Client: The target is a STAS domain-containing protein from Streptomyces: MTYLPTDLTVTVRSTHPHALHLAVAGDLDYESARQFTHDTNQALDAHRQEHGPVLQDLHLDFSRLTGIDSSALSALLLLHRRTHPAGTTLHLEQQPTYMTRILELTGIADHLTRDARTLSAPGGELDEQTETASAP

The starting nanobody, numbered sequentially along its chain, is: QVQLVESGGGLVQAGGSLRLSCAASGSTFEILAMGWYRQAPGKQRDFLAVIFIGGVTNYADSVKGRFTISRDNAKNTAYLQMNSLKVEDTAVYYCAAFDLGLRDFDYWGQGTQVTVSS

In silico complex, binder last:
């Protein structure tokens, strides 16, 4: 039995025919990324079984996230690649500032910002975009 | 602790190809995400491509289809194959590695110049 040394949890906070809210707690890393993918897919499958293929918005709340590594980033990218063709917008919410920076550095945030609401945040964490560089 | 050395830059005619290499040392290469970036004079450093541990890749739209990132874990090396080069691709190209289990997670090479002439 391969294992999680950490207690990553993915829990359904609320559900609606068009919106699904999941809370992610613990470390999302090499050891837990497979569990994260399994649990998010299971929540998406359960939502589809109950409501049909009508999900518009998937919200991930990272307020209890304690760590992330490159396995986690690839898992998030693959989740987006599942939800986007299905017409489901993926929202990453309450992430720590360092996670926002990592998503920018790896180009994942660009996919998410095409859906204009996912990285809107007041100040601070967006210094990389606000160098006030002239237009390209 | 990760040290990165880029190589393979140089002068190339428009329409040509170059392959950049990034040799990594000082950490277990297999756990790193590896990325390529470029910076033209007076501009911000731009993301080009990243390859994660499991081989999942992401590209900037500006280079998708022309550039390919890959990795050779046995040689602790990441590569950027650049095809159909344009004058606009002229820049210093940087390799980066991300060990996201660490607070100071990003490591950068010193850069290699790529110059595309018409």
């Amino acid at each position: 039995m391969t294992y999680l040394p950490t207690d990553l949890t993915v829990t359904v906070r609320s559900t609606h025919p068009h919106a699904l809210h999941l809370a992610v707690a613990g470390d999302l890393d090499y050891e837990s990324a497979r569990q994260f993918t399994h649990d998010t897919n299971q929540a998406l499958d359960a939502h589809r079984q109950e409501h049909g293929p009508v999900l518009q918005d998937l919200h991930l709340d990272f307020s209890r996230l304690t760590g992330i590594d490159s396995s986690a980033l690839s898992a998030l990218l693959l989740l987006h690649r599942r939800t986007h063709p299905a017409g489901t917008t993926l929202h990453l919410e309450q992430q720590p500032t360092y996670m926002t920076r990592i998503l920018e550095l790896t180009g994942i945030a660009d996919h998410l910002t095409r859906d204009a609401r996912t990285l809107s945040a007041p100040g601070g964490e967006l210094d990389e975009q606000t160098e006030t560089a002239s237009a390209p | 602790q990760v040290q990165l050395v880029e190589s393979g830059g140089g002068l190339v005619q428009a329409g040509g190809s170059l392959r950049l290499s990034c040799a990594a040392s000082g950490s277990t290469f297999e756990i790193l995400a590896m990325g390529w970036y470029r910076q033209a004079p007076g501009k911000q450093r731009d993301f080009l491509a990243v390859i994660f541990i499991g081989g999942v890749t992401n590209y900037a739209d500006s280079v998708k289809g022309r550039f390919t990132i890959s990795r050779d874990n046995a040689k602790n090396t990441a590569y950027l194959q650049m095809n159909s080069l344009k004058v606009e691709d002229t820049a210093v190209y940087y390799c980066a590695a991300f060990d996201l289990g660490l607070r100071d997670f990003d490591y950068w090479g010193q850069g290699t110049q790529v110059t595309v002439s018409s």

Consultant: All structures and binding outcomes here are computed predictions, not experimental measurements.

Client: What does F52W in the binder's CDR2 do?

Consultant: It is predicted to be very harmful. F52 rests against target L73, S74, T106 and I108, whereas the tryptophan mutant has no reliable docking position. The larger double ring probably overfills this partly hydrophobic site.

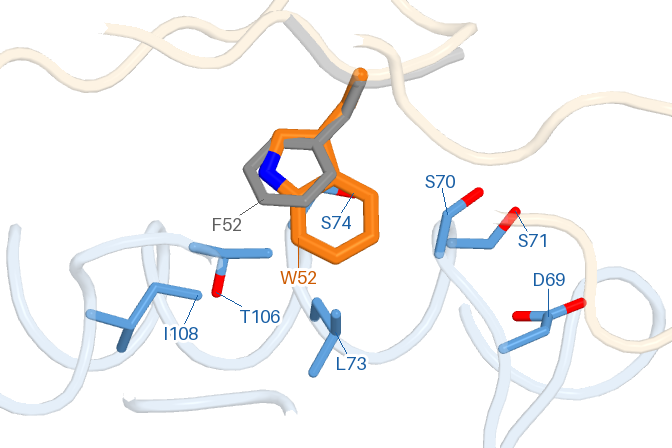
Binder replacement F52W with target L73, S74, T106 and I108, showing the old side chain in gray, the new in orange and target residues in blue. The close-ups each come from a single predicted structure, whose polar contacts are dashed; the text goes by what most predictions agree on, which may be fewer bonds.

Client: And V56Y, in the same loop?

Consultant: That mutant comes out far behind the start in the prediction. Valine touches target S74 and L78, but tyrosine keeps only S74. The binder shifts, and although its N58 gains target I108, the hydrogen bonds from binder T57 to target R81 and binder N58 to target H111 disappear. A bulky ring seems to dislodge its neighbours.

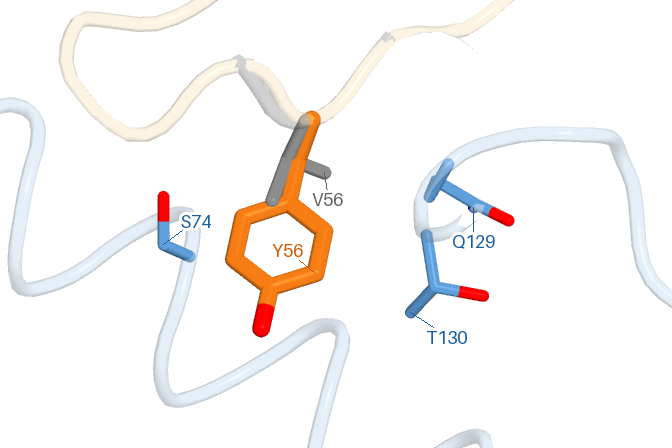
V56Y with target S74, Q129 and T130.

Client: How does N58K fare?

Consultant: By the score, it is far inferior. This CDR2 asparagine lies against target L77 and hydrogen-bonds to H111 and the backbone of T106 and G107. Lysine yields no dependable complex. Its long, charged side chain presumably cannot replace a short amide that both donates and accepts hydrogen bonds.

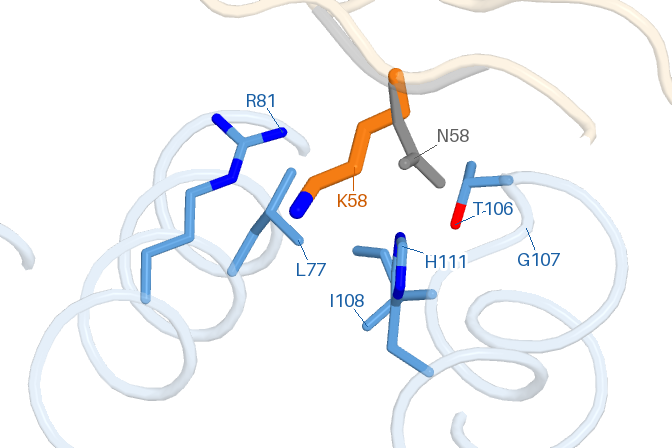
N58K with target L77, T106, G107 and H111.

Client: What about F52D?

Consultant: The prediction puts it far behind, with no trustworthy binding arrangement. Aspartate removes the ring and would place a charge beside target L73 and I108. Together with the tryptophan mutant, this suggests that the site needs both nonpolar character and the right size.

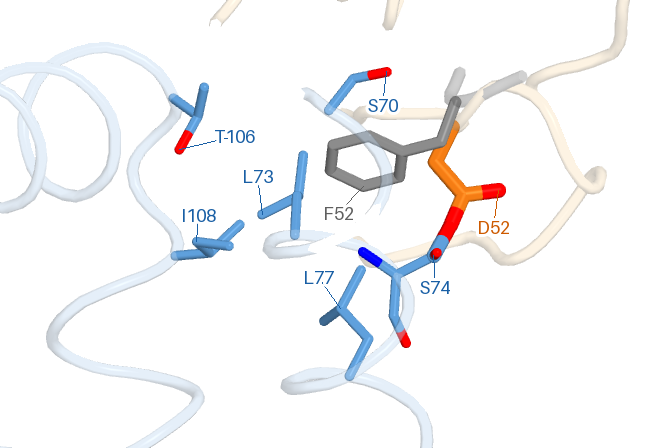
F52D with target L73, S74, T106 and I108.

Client: In CDR3, what happens with L100W?

Consultant: It is predicted to be harmless, with no real gain, so the start remains the running best. Leucine contacts target I68, D69, L73 and I102, while tryptophan only grazes D69. The binder moves, bringing its L32 against target D69. The leucine's packing appears dispensable.

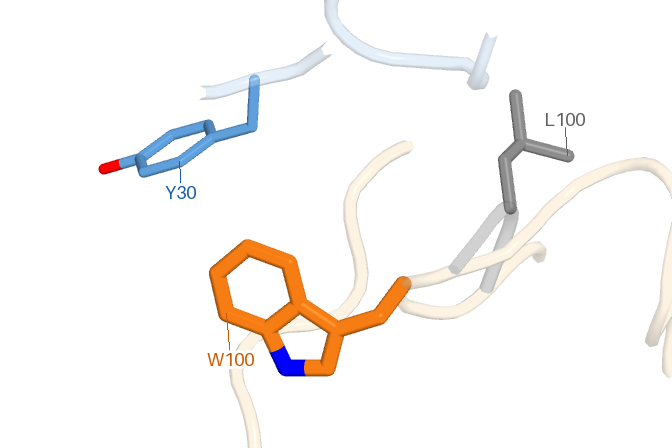
L100W with target Y30.

Client: What is the outcome for V50N in CDR2?

Consultant: This replacement is predicted to be severely harmful. Valine sits against target T106, and with asparagine no convincing complex emerges. A polar amide may be costly to bury where a small hydrocarbon side chain fits.

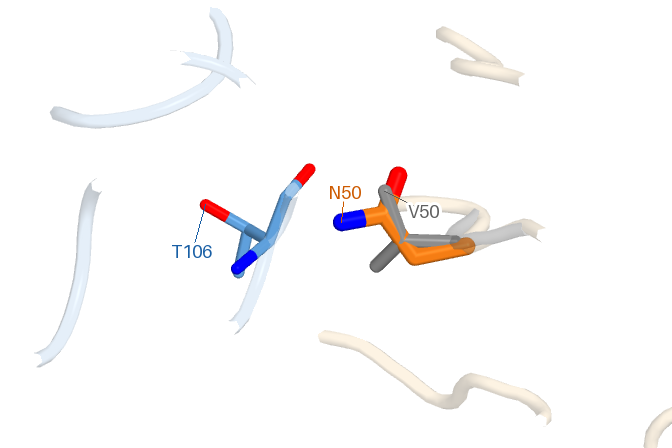
V50N with target T106.

Client: And L100P?

Consultant: It comes out ahead in the prediction and becomes the running best. Proline gives up the leucine's packing and merely brushes target D69. As the binder shifts, its R103 gains target Y98 and its F105 loses target I102. Proline restricts a loop's backbone, but the contacts themselves do not explain the gain.

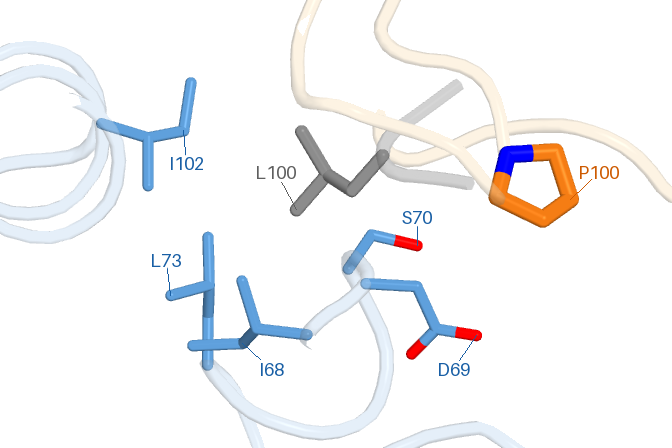
L100P with target I68, D69, L73 and I102.

Client: With P100 in place, how does L102M in CDR3 compare?

Consultant: The two are about level by the score, so leucine stays. It makes only glancing contact with target Y98, and methionine does likewise with target I102. Neither hydrophobic side chain seems to contribute much.

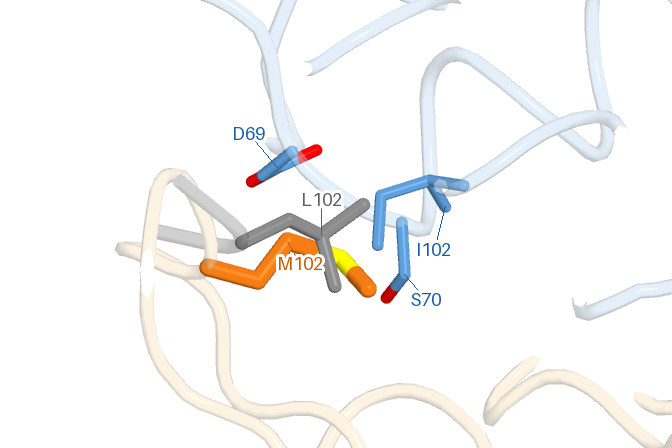
L102M with target D69, S70 and I102.

Client: What does N58V do?

Consultant: It falls far behind the running best in the prediction, and the mutant finds no reliable placement. Valine is compact, but its side chain cannot hydrogen-bond to target H111 or the nearby backbone. Small size alone is apparently insufficient.

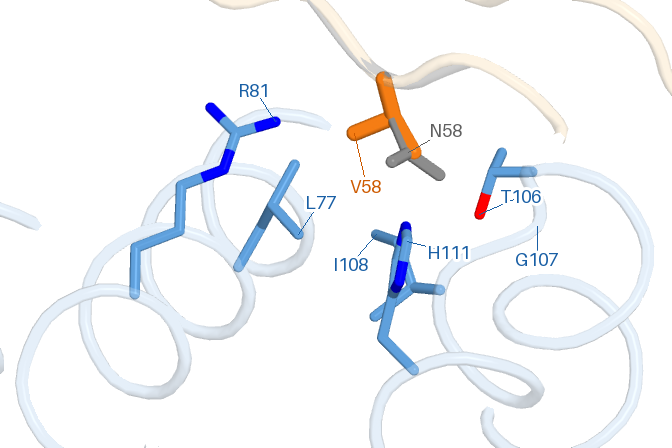
N58V with target L77, T106, G107 and H111.

Client: How about P100Q?

Consultant: That is predicted to be harmless but no improvement, and proline is retained. The faint contact with target D69 gives way to no lasting contact at all. Since flexible glutamine does about as well, proline's rigidity is unlikely to be the whole explanation for its advantage over leucine.

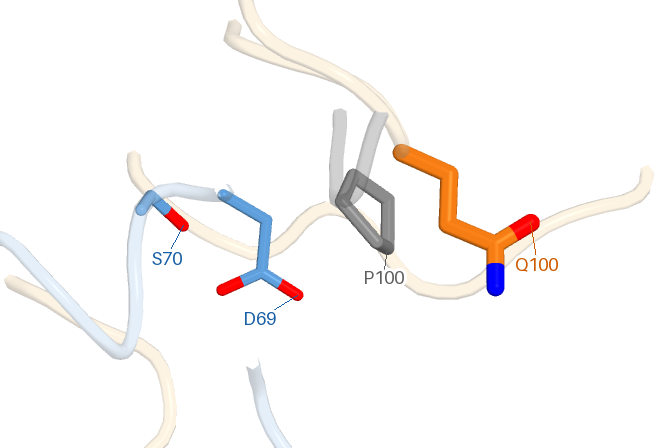
P100Q with target D69 and S70.

Client: And P100F?

Consultant: It is inferior by the score. Where proline skims target D69, phenylalanine presses against D69, S70, L73 and I102. Binder I53 and F105 also gain contacts, while binder F52 loses target S74 and binder R103 loses target Y98. Leucine fills much the same patch and also trails proline, so more packing here need not help.

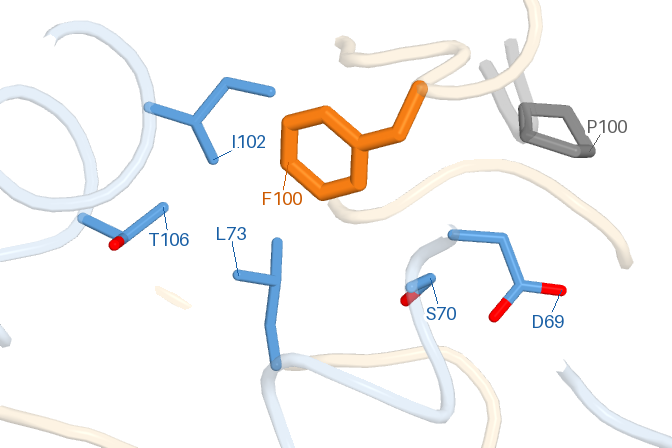
P100F with target D69, S70, L73 and I102.

Client: What comes of D106E in CDR3?

Consultant: This mutant is superior by the score and takes over as the running best, carrying P100 with it. Glutamate keeps the aspartate's salt bridge to target R101 and adds packing against target L105, plausibly through its extra methylene. The binder also resettles: its I53 meets target Y30 and S71, and its P100 sits more firmly on target D69, though its R103 leaves target Y98.

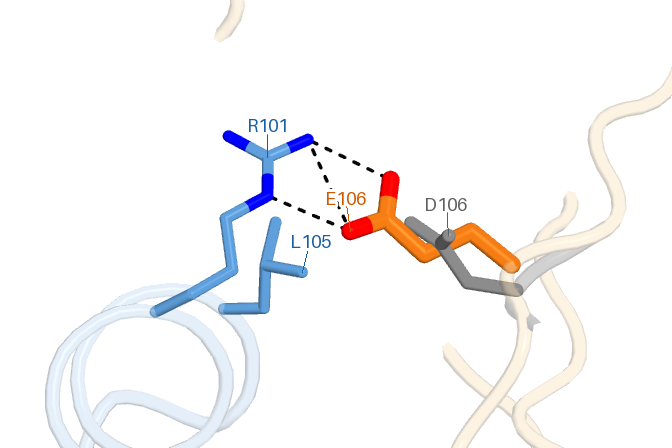
D106E with target R101 and L105.

Client: On that design, what does G101R in the binder's CDR3 do?

Consultant: It is predicted to be neutral, so glycine stays. Glycine has no persistent target contact, while arginine lies against target D69 without a predicted salt bridge. After a shift, binder F52, I53 and F98 gain contacts, but binder I53 and P100 lose target S71, and binder D104 loses target D69. The gains and losses may simply cancel.

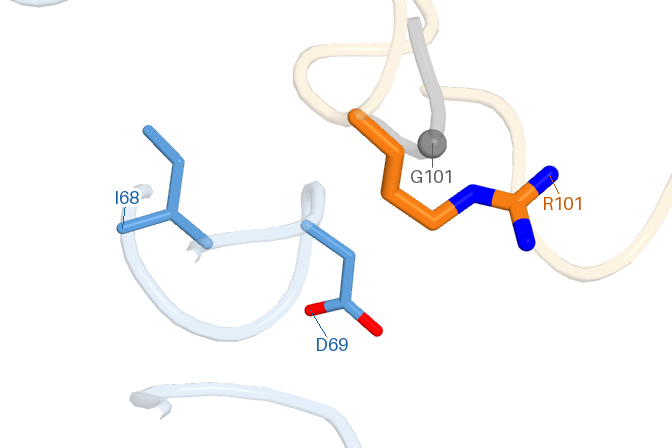
G101R with target I68 and D69.

Client: And F98M, also in CDR3?

Consultant: The prediction places it behind the running best. Phenylalanine covers target I102 and L105, whereas methionine keeps I102 but trades L105 for S70. The binder shifts, and its D104 loses both target D69 and a hydrogen bond to the target S70 backbone. A flat, rigid ring probably holds this hydrophobic helix surface better than a flexible chain.

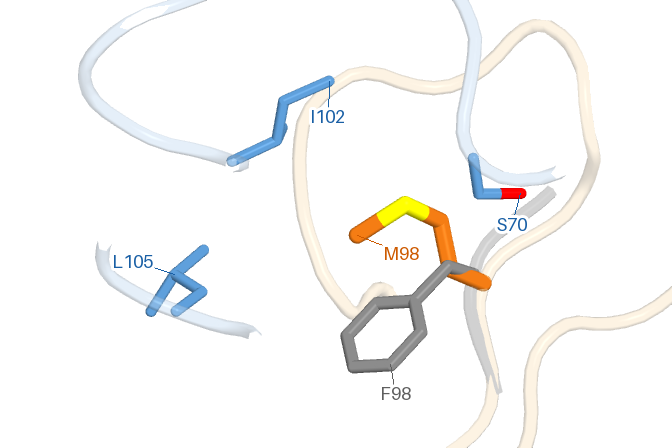
F98M with target S70, I102 and L105.

Client: How does N58Y compare?

Consultant: It is predicted to be strongly harmful, leaving no credible docked arrangement. Asparagine in the running best touches target L77 and hydrogen-bonds to H111 and the T106 backbone. Tyrosine's hydroxyl sits at the end of a large ring, probably too far out to substitute. Like lysine and valine, it lacks the short amide's geometry.

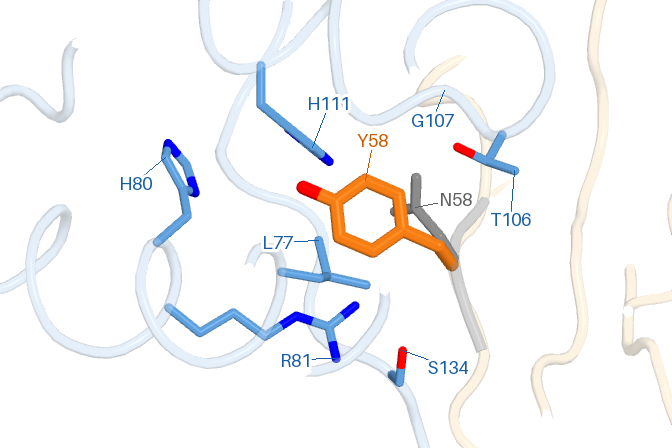
N58Y with target L77, T106, G107 and H111.

Client: What about its neighbour, T57F?

Consultant: By the score it is inferior. The hydrogen bond to target R81 comes from the binder's backbone, so it survives the replacement. However, the binder moves: its I53 loses target S71, and its D104 loses target D69 and the bond to the S70 backbone. The cost seems indirect, as the ring adds no contact of its own.

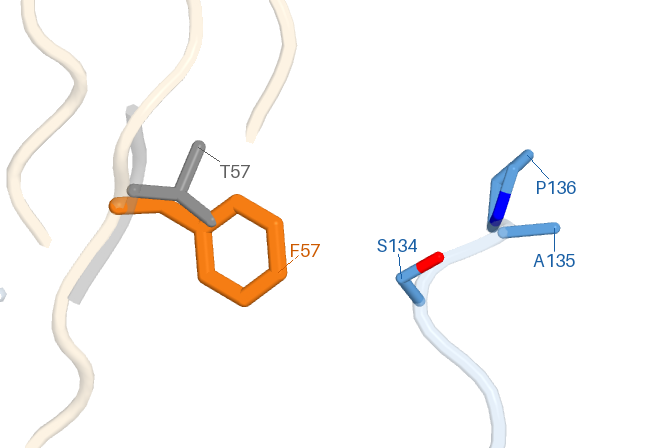
T57F with target S134, A135 and P136.

Client: And Y59R in CDR2?

Consultant: It comes out behind in the prediction. Neither tyrosine nor arginine holds a steady contact with the target. Binder L32, F52 and F105 gain contacts as the complex shifts, but binder I53 loses target Y30 and S71, and binder P100 loses S71. Tyrosine may support the loop's shape, though the contacts leave the cause uncertain.

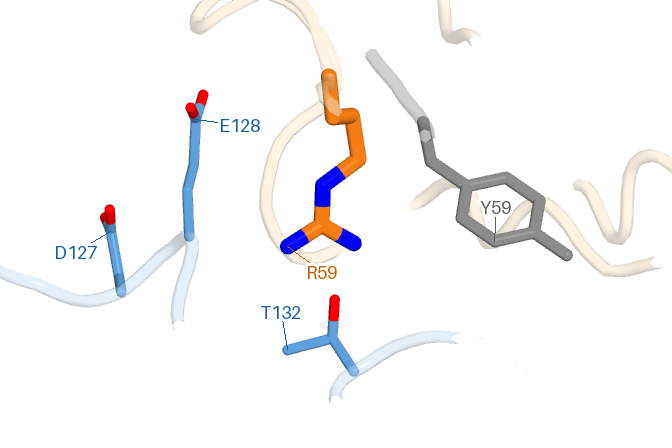
Y59R with target D127, E128 and T132.

Client: Which design is best overall?

Consultant: The one combining L100P and D106E, which is superior to the start by the score and has a confidently predicted interface. Its sequence is: QVQLVESGGGLVQAGGSLRLSCAASGSTFEILAMGWYRQAPGKQRDFLAVIFIGGVTNYADSVKGRFTISRDNAKNTAYLQMNSLKVEDTAVYYCAAFDPGLRDFEYWGQGTQVTVSS

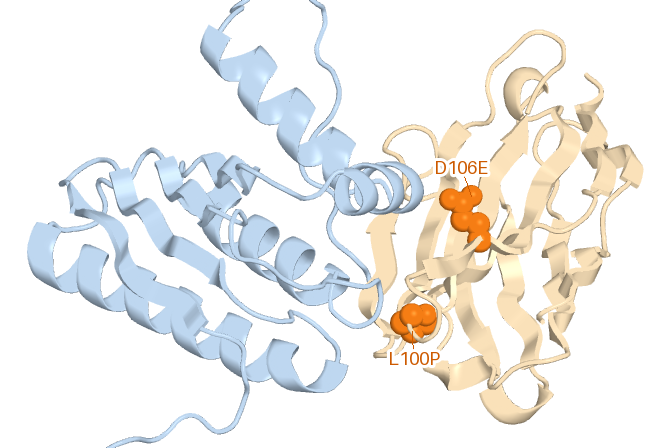
The whole final complex, with the target pale blue, the binder pale orange and the replaced side chains, P100 and E106, as orange spheres.

Client: What does this target want from a binder?

Consultant: The predictions favor nonpolar cover for the target's helical surface around L73, L77, I102, L105 and T106, with well-placed polar partners. CDR2 is the most demanding region. It favors compact valines at binder positions 50 and 56, phenylalanine at 52, and asparagine at 58 for hydrogen bonds to target H111 and the T106 backbone. Binder framework residues Y37, F47 and W108, all left unchanged, cover target L105 to G107.

In CDR3, the predictions favor an aromatic ring at binder position 98 and glutamate at 106, which reaches both target R101 and L105. Binder D104 hydrogen-bonds to target S70, although its own role is untested. Binder position 100 does well with proline or glutamine and needs little packing, while 101 and 102 tolerate the replacements tried.

The predictions argue against extra bulk at binder positions 52, 56 and 57, a polar amide at 50, an acid at 52, and giving up N58 or Y59. Added contacts, as with F100, are not enough by themselves to improve predicted binding.